The site on this glutaredoxin from Endozoicomonas montiporae posed a mixed chemical problem. Its helical surface set leucines and tyrosines, which tend to favor burial, right beside acidic side chains, which are costly to strip of water. The binder facing it was an antibody Fv of 228 residues, numbered here sequentially along each chain.

Target sequence: MRITMVKKRMADGLHCKKCIDVQKRLEESGFVSRITHFADYVENDAGSEGALLADYYQVDKAPFFIVEEEGKEARIYTIYFKLVKDVLEKTAA

Starting design: VH: QVQLVESGGGVVQPGRSLRLSCAASGFTISSYDMHWVRQTPDRGLEWVAIIRFLGGRKFYADSVKGRFTISRDNYKNTLYLQMNSLRAEDTAVYFCARPNQGASPFSAMKYWGQGTLVTVSS VL: DIQMTQSPSTLSASVGDRVTITCRASQSVREYLAWYQQKPGKAPKLLIYKGKKSDTGVPSRFSGSGSGTEFTLTISGLQPDDFVTYYCLQVFRGNTFGQGTKVEIK

Predicted complex (target, then binder):
Amino acid sequence: MRITMVKKRMADGLHCKKCIDVQKRLEESGFVSRITHFADYVENDAGSEGALLADYYQVDKAPFFIVEEEGKEARIYTIYFKLVKDVLEKTAA
Amino acid sequence: QVQLVESGGGVVQPGRSLRLSCAASGFTISSYDMHWVRQTPDRGLEWVAIIRFLGGRKFYADSVKGRFTISRDNYKNTLYLQMNSLRAEDTAVYFCARPNQGASPFSAMKYWGQGTLVTVSS
Amino acid sequence: DIQMTQSPSTLSASVGDRVTITCRASQSVREYLAWYQQKPGKAPKLLIYKGKKSDTGVPSRFSGSGSGTEFTLTISGLQPDDFVTYYCLQVFRGNTFGQGTKVEIK
């Protein structure tokens, strides 16, 4: 299972407020190690990795998560608590 | 088994139009990103166009933008390339191609047709 | 737009030789580079994807390495059927082929 978190990076070089808040929740919950890859959606850079991913999956919100499993279609989460309930808690002992 | 069969190539004069078809079997064409790629002996392989699985969005190489249109007919399971305002430099063998995975970005093209020759000459 | 520079354009070798073909990207493509083999009159055949992963049924003498901006295809122990043309393709930002490398018998 691969989980990518896409965060928006503003023109001033800082991550968006919601991205910072969700990152902090991941860290406090102990789930941050479950994120296998981080990608930045750089504001005004359509060629940034996060922008390419947002365009491919047609996502207009940040942060968002891409959950990939072998042989399955990717699942997209734009709501942190849904990611926790549907994915992260189901694989915790 | 995955198969792609191109058709509609031929000899045409500059400024004319031609439509290529790519009949797909062994998979549902609307579940995959689909590509056109062309080849000449002196320029090699050149990517031409993509129609994406999600949303049916279309992207083109700068050399064909505004002149070529990629499309698909999901009922006929067929990909198309409408080529308008053809130029001598559009002379090439045209391939349709499918990536290995349908729901994955950044995927290499794995399945190819045998190609159809388009010759644009006076 | 990402430019792909493939080298050499032509490579002369003998059966059994070890050869390498290089692709350089103008910007990082991370791991998203593929290698293709193409025989005359045929469609390209996928050999390597994600820089180093072999496609199903590809002989083990073909291996890929690299990431970011520099990638290599290595053919260890060239066979008679390997004297054909090879292309790289980046798929990270759009799709860009290298110019190709023709491997010729010495």

Every structure and effect came from comparing computed models of the interface; none was measured. Each mutant was judged against the baseline, meaning the best design up to that point.

According to the prediction, heavy-chain R52->G made the binder far worse at holding the target. In the baseline, this CDR-H2 arginine formed a salt bridge with target D55 and lay against target Y56. Glycine has no side chain for either job, and it can also make a loop more flexible. The mutant could not be placed reliably on the target, so these explanations were inferences from the old contacts. The arginine stayed.

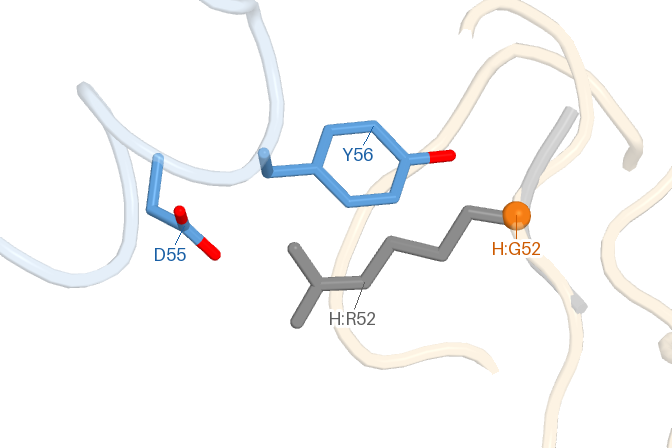
Heavy-chain R52->G is laid onto the earlier design's pose, with the old side chain in gray, the new residue in orange, and target D55 and Y56 in blue. Dashes in these pictures mark polar contacts in a single prediction; the discussion ignores those that don't recur across predictions.

Honestly, the heavy-chain R57->I mutant looked like a large step backward in the models. This arginine, also in CDR-H2, had made its own salt bridge to target D55. Isoleucine is shorter and cannot pair with a carboxylate, and with it no dependable binding arrangement emerged. Heavy-chain R52 apparently could not make up for the loss, and the mutation was dropped.

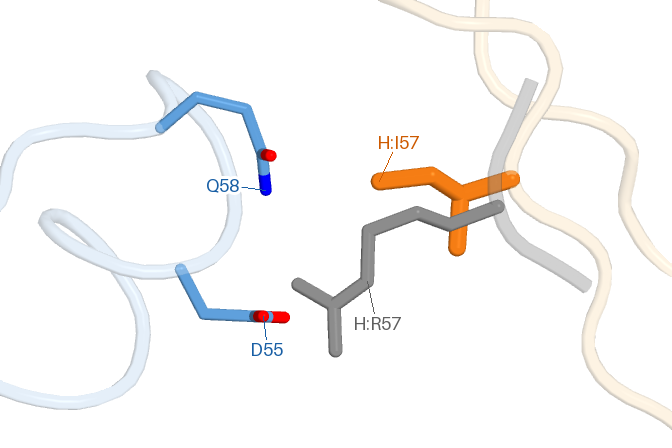
Heavy-chain R57->I is shown with target D55 and Q58.

Provided light-chain R30->L was present, the binder's hold on the target was predicted to tighten. This CDR-L1 position gave up a salt bridge to target E49, and the leucine rested against that glutamate instead. Target E49 also gained a hydrogen bond from light-chain Y32 and contact with heavy-chain F106. An exposed salt bridge is often worth little because water competes for both charges, so a snugger fit around the glutamate may have outweighed it. This mutant became the baseline.

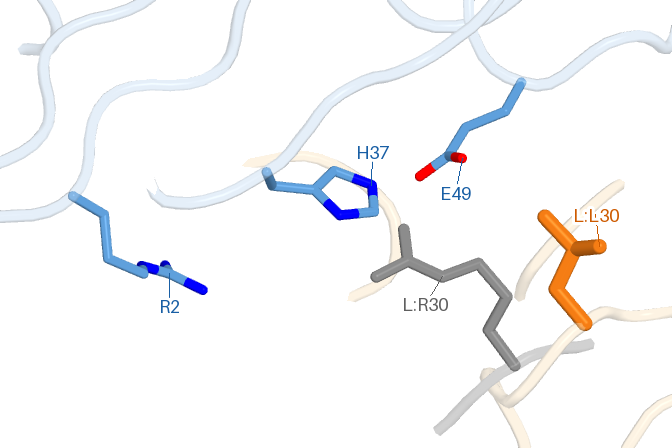
Light-chain R30->L is shown with target R2, H37 and E49.

No effect on affinity was expected from heavy-chain S104->T. The CDR-H3 serine had only grazed target Y56, Y57 and E68. Threonine hydrogen-bonded to target E68 and, through its own backbone, to target Y56. The added bonds brought no clear gain, perhaps because they merely replaced bonds to water. The baseline kept its serine.

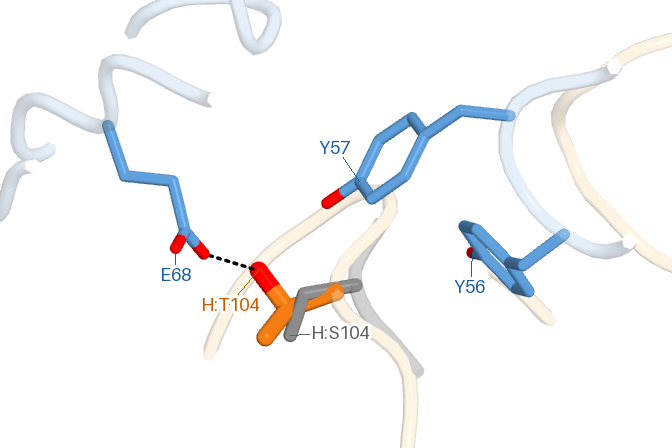
Heavy-chain S104->T is shown with target Y56, Y57 and E68.

Heavy-chain S104->Y probably left the binder binding about as tightly, going by the prediction. Where serine had made only glancing contact, tyrosine hydrogen-bonded to target R2, leaned on target E68 and made a backbone hydrogen bond to target Y56. Heavy-chain Q101 also picked up a hydrogen bond to target E68. There was evidently room for a ring, but the longer list of contacts did not make a better design, and the mutation was not kept.

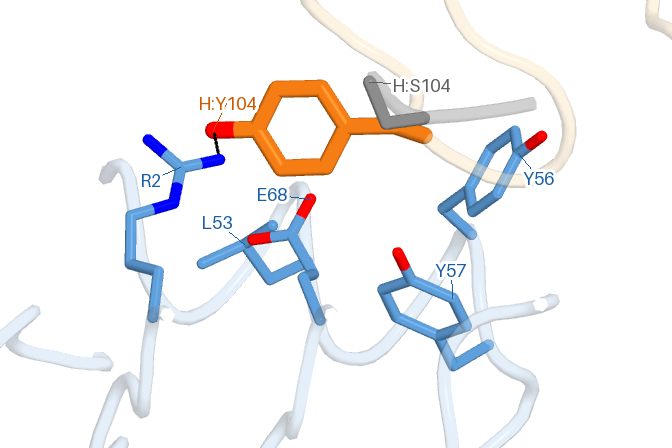
Heavy-chain S104->Y is shown with target R2, L53, Y56, Y57 and E68.

In the heavy-chain D33->E mutant, computed recognition of the target was about equal to that of the baseline. The CDR-H1 aspartate touched target Y56 and hydrogen-bonded to it, and glutamate did the same. The longer side chain seemed to be accommodated in this setting without adding anything, so aspartate remained.

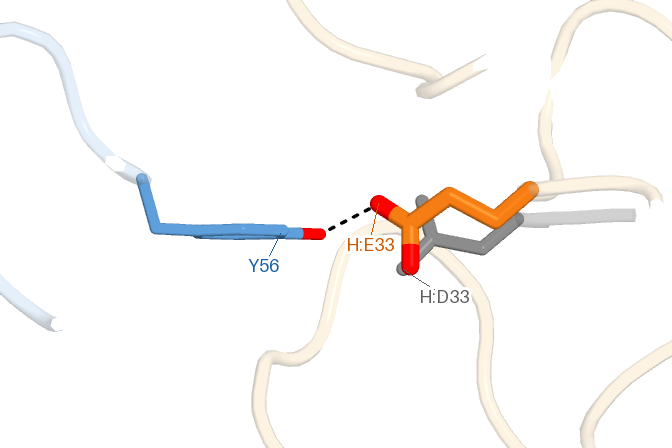
Heavy-chain D33->E is shown with target Y56.

According to the prediction, heavy-chain R52->P made the binder much worse at holding the target. The salt bridge to target D55 and the packing against target Y56 disappeared, and proline made no lasting contact in their place. Nearby heavy-chain L54 lost its contact with target Y56 too, which suggested that the disturbance spread along CDR-H2. The baseline was unchanged.

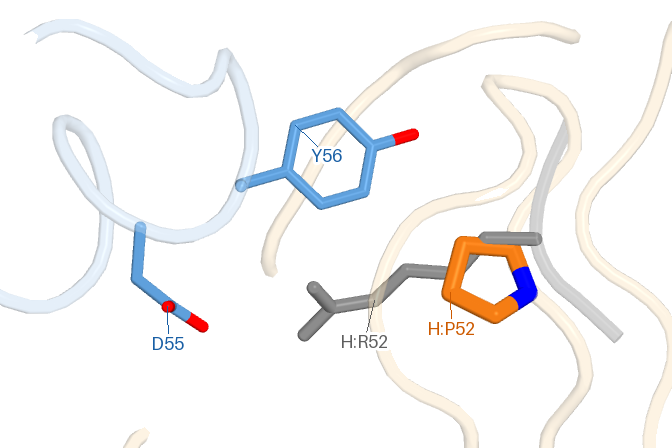
Heavy-chain R52->P is shown with target D55 and Y56.

Frankly, the light-chain Y32->R mutant looked like a major setback as modelled. The CDR-L1 tyrosine had lain against target E49 and hydrogen-bonded to it. Arginine might seem a natural partner for a glutamate, yet the mutant had no convincing placement on the target. The flat ring and fixed hydroxyl likely supplied a fit that a flexible positive charge could not. Tyrosine was retained.

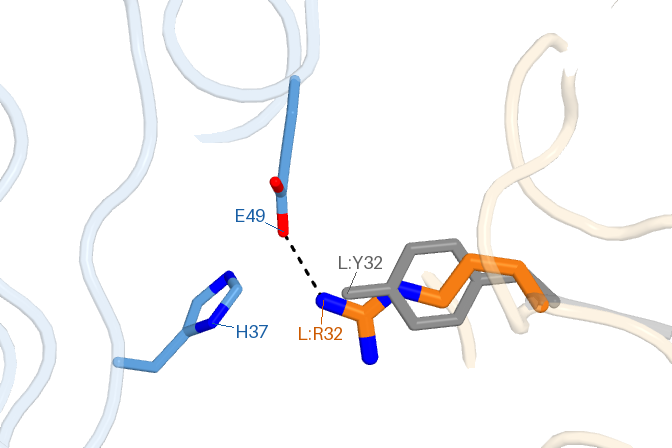
Light-chain Y32->R is shown with target H37 and E49.

With heavy-chain G102->P present, the binder's hold was predicted to tighten. The CDR-H3 glycine had made no persistent contact, whereas proline settled against G71 and K72 in a target loop. Heavy-chain Q101 now reached target E70, heavy-chain F53 met target Y56, and heavy-chain L54 traded target Y56 for target Q58. Proline adds nonpolar surface and restricts the backbone, so it may have helped both by direct contact and by holding CDR-H3 in a suitable shape. The mutation joined light-chain R30->L in the baseline.

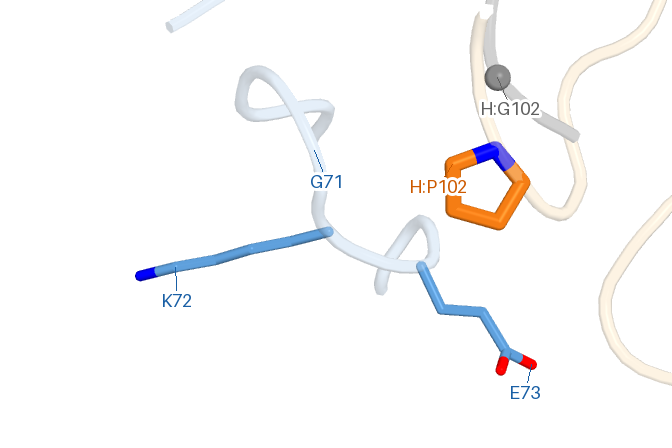
Heavy-chain G102->P is shown with target G71, K72 and E73.

The computed effect of heavy-chain F106->I on affinity was strongly detrimental. This CDR-H3 phenylalanine had covered target E49, L52 and L53, a largely nonpolar patch on the helix. The isoleucine mutant's position on the target was too uncertain for its contacts to be read. Hydrophobicity alone seemed insufficient, presumably because a smaller, branched side chain could not span the patch as the ring did. Phenylalanine stayed.

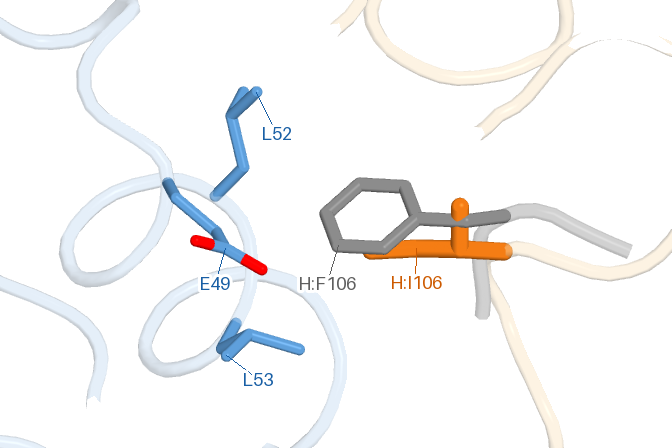
Heavy-chain F106->I is laid onto the earlier design's pose, with target E49, L52 and L53.

Heavy-chain K58->Q probably left modelled binding just about as tight. Neither the lysine nor the glutamine at this CDR-H2 position kept any regular contact with the target. That would explain why removing a positive charge mattered so little here, directly beside heavy-chain R57. The mutation was not carried forward.

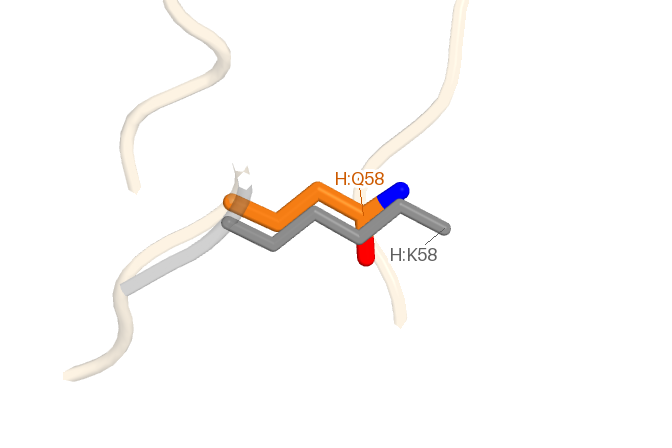
Heavy-chain K58->Q is shown, with no target residue close enough to be drawn.

In the heavy-chain F106->L mutant, predicted recognition of the target was poorer than in the baseline. Leucine only brushed target L53, whereas phenylalanine had pressed against target E49, L52 and L53. The penalty was milder than with isoleucine, possibly because leucine branches at the same carbon as phenylalanine. It still fell short of the ring's reach and was set aside.

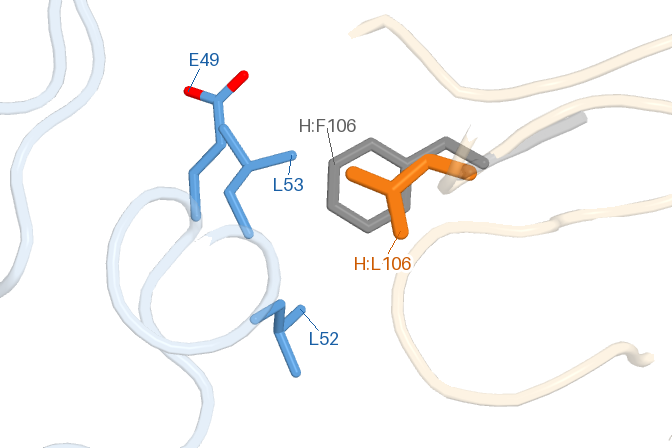
Heavy-chain F106->L is shown with target E49, L52 and L53.

According to the prediction, heavy-chain A103->S made the binder better at holding the target. This CDR-H3 position kept its backbone hydrogen bond to target Y57 and exchanged packing against target E73 for a hydrogen bond to the backbone of target A74. Heavy-chain S31, in CDR-H1, gained a hydrogen bond to target E73. The small hydroxyl plausibly helped secure the same target loop that heavy-chain P102 touched. This mutant became the baseline, with both earlier gains retained.

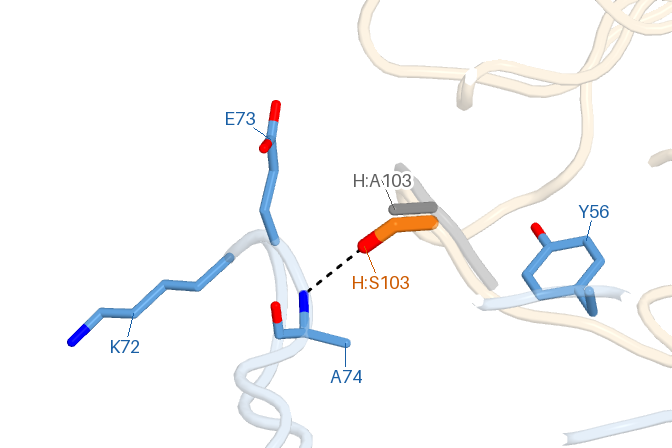
Heavy-chain A103->S is shown with target Y56, K72, E73 and A74.

Honestly, the heavy-chain R52->S mutant looked like a step backward in the prediction. Serine made no sustained contact with the target, so the salt bridge to target D55 and the packing against target Y56 were gone. Serine is gentler on a backbone than glycine or proline, which suggested that the missing arginine side chain was a cost common to all three. The baseline stood.

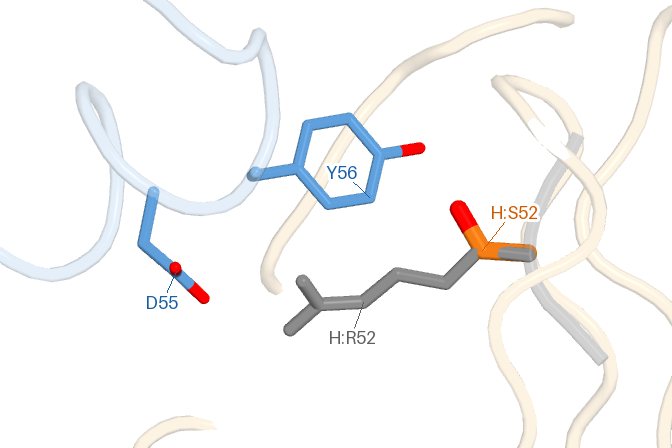
Heavy-chain R52->S is shown with target D55 and Y56.

Once heavy-chain F106->Y was present, the binder's hold was expected to loosen greatly. Tyrosine kept the contact with target L53 but lost those with target E49 and L52. Heavy-chain P105 also came away from target L53, and light-chain Y32 lost both its hydrogen bond and its packing with target E49. The added hydroxyl may have found neither room nor a partner in this patch, displacing the ring and its neighbors. The mutation was rejected.

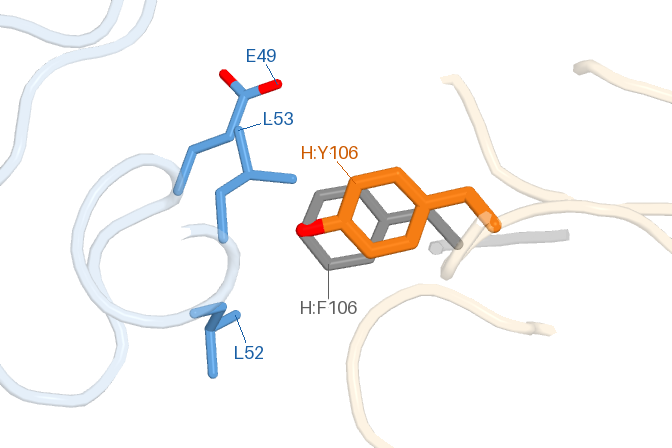
Heavy-chain F106->Y is shown with target E49, L52 and L53.

The predicted effect of heavy-chain D33->E on affinity, in the updated baseline, was detrimental. Glutamate again preserved the hydrogen bond and packing with target Y56, but light-chain R93 in CDR-L3 lost its hydrogen bond to the backbone of target G47. The local contacts did not explain why a formerly neutral mutation now hurt, although a small shift of the whole Fv was one possibility. Aspartate was kept.

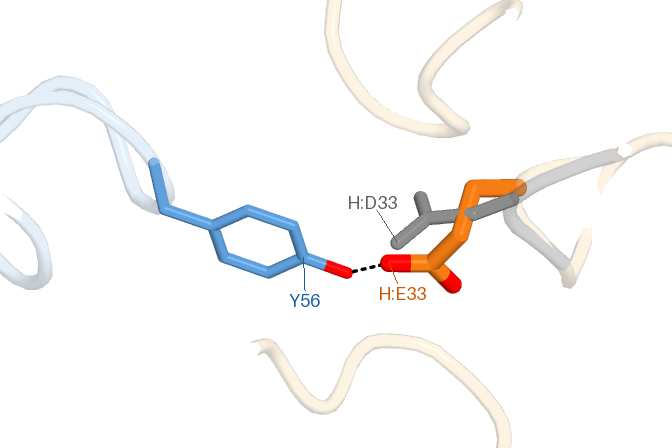
Heavy-chain D33->E is shown with target Y56.

Heavy-chain S104->T, made in the updated baseline, probably left computed binding about as tight as before. By now the serine itself hydrogen-bonded to target E68 and, through its backbone, to target Y56. Threonine reproduced both bonds, and its extra methyl group appeared to add nothing. Serine remained.

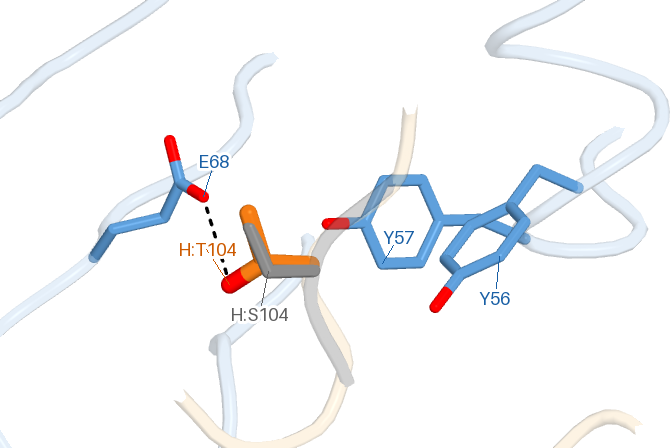
Heavy-chain S104->T is shown with target Y56, Y57 and E68.

The best design overall carried light-chain R30->L, heavy-chain G102->P and heavy-chain A103->S. It was predicted to bind far better than the starting design, and its interface was modelled with confidence.

Final design: VH: QVQLVESGGGVVQPGRSLRLSCAASGFTISSYDMHWVRQTPDRGLEWVAIIRFLGGRKFYADSVKGRFTISRDNYKNTLYLQMNSLRAEDTAVYFCARPNQPSSPFSAMKYWGQGTLVTVSS VL: DIQMTQSPSTLSASVGDRVTITCRASQSVLEYLAWYQQKPGKAPKLLIYKGKKSDTGVPSRFSGSGSGTEFTLTISGLQPDDFVTYYCLQVFRGNTFGQGTKVEIK

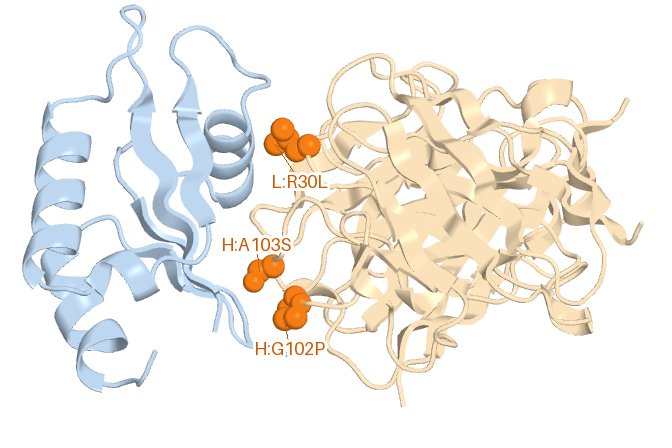
The whole final complex is shown with the target in pale blue, the binder in pale orange, and the side chains that differ from the start as orange spheres.

The predictions favored a binder anchored on the target's helix. They called for arginines at heavy-chain 52 and 57 to pair with target D55, phenylalanine at heavy-chain 106 to cover target E49, L52 and L53, and tyrosine at light-chain 32 to meet target E49. Beside that glutamate, leucine did better than arginine at light-chain 30, and against target Y56, aspartate was the safer acid at heavy-chain 33. Heavy-chain F53, L54 and P105 and light-chain F92 and R93 also lined the interface, though they were never varied.

The models further rewarded reaching the target loop from E70 to A74, with a rigid proline at heavy-chain 102 and a small hydrogen-bonding serine at heavy-chain 103. Heavy-chain 104 accepted serine, threonine or tyrosine about equally, and heavy-chain 58 accepted lysine or glutamine. The changes to avoid, by these predictions, were removing either arginine at target D55, swapping the ring of heavy-chain F106 for an aliphatic side chain or adding a hydroxyl to it, and giving up light-chain Y32 for a positive charge simply because the target residue opposite was acidic.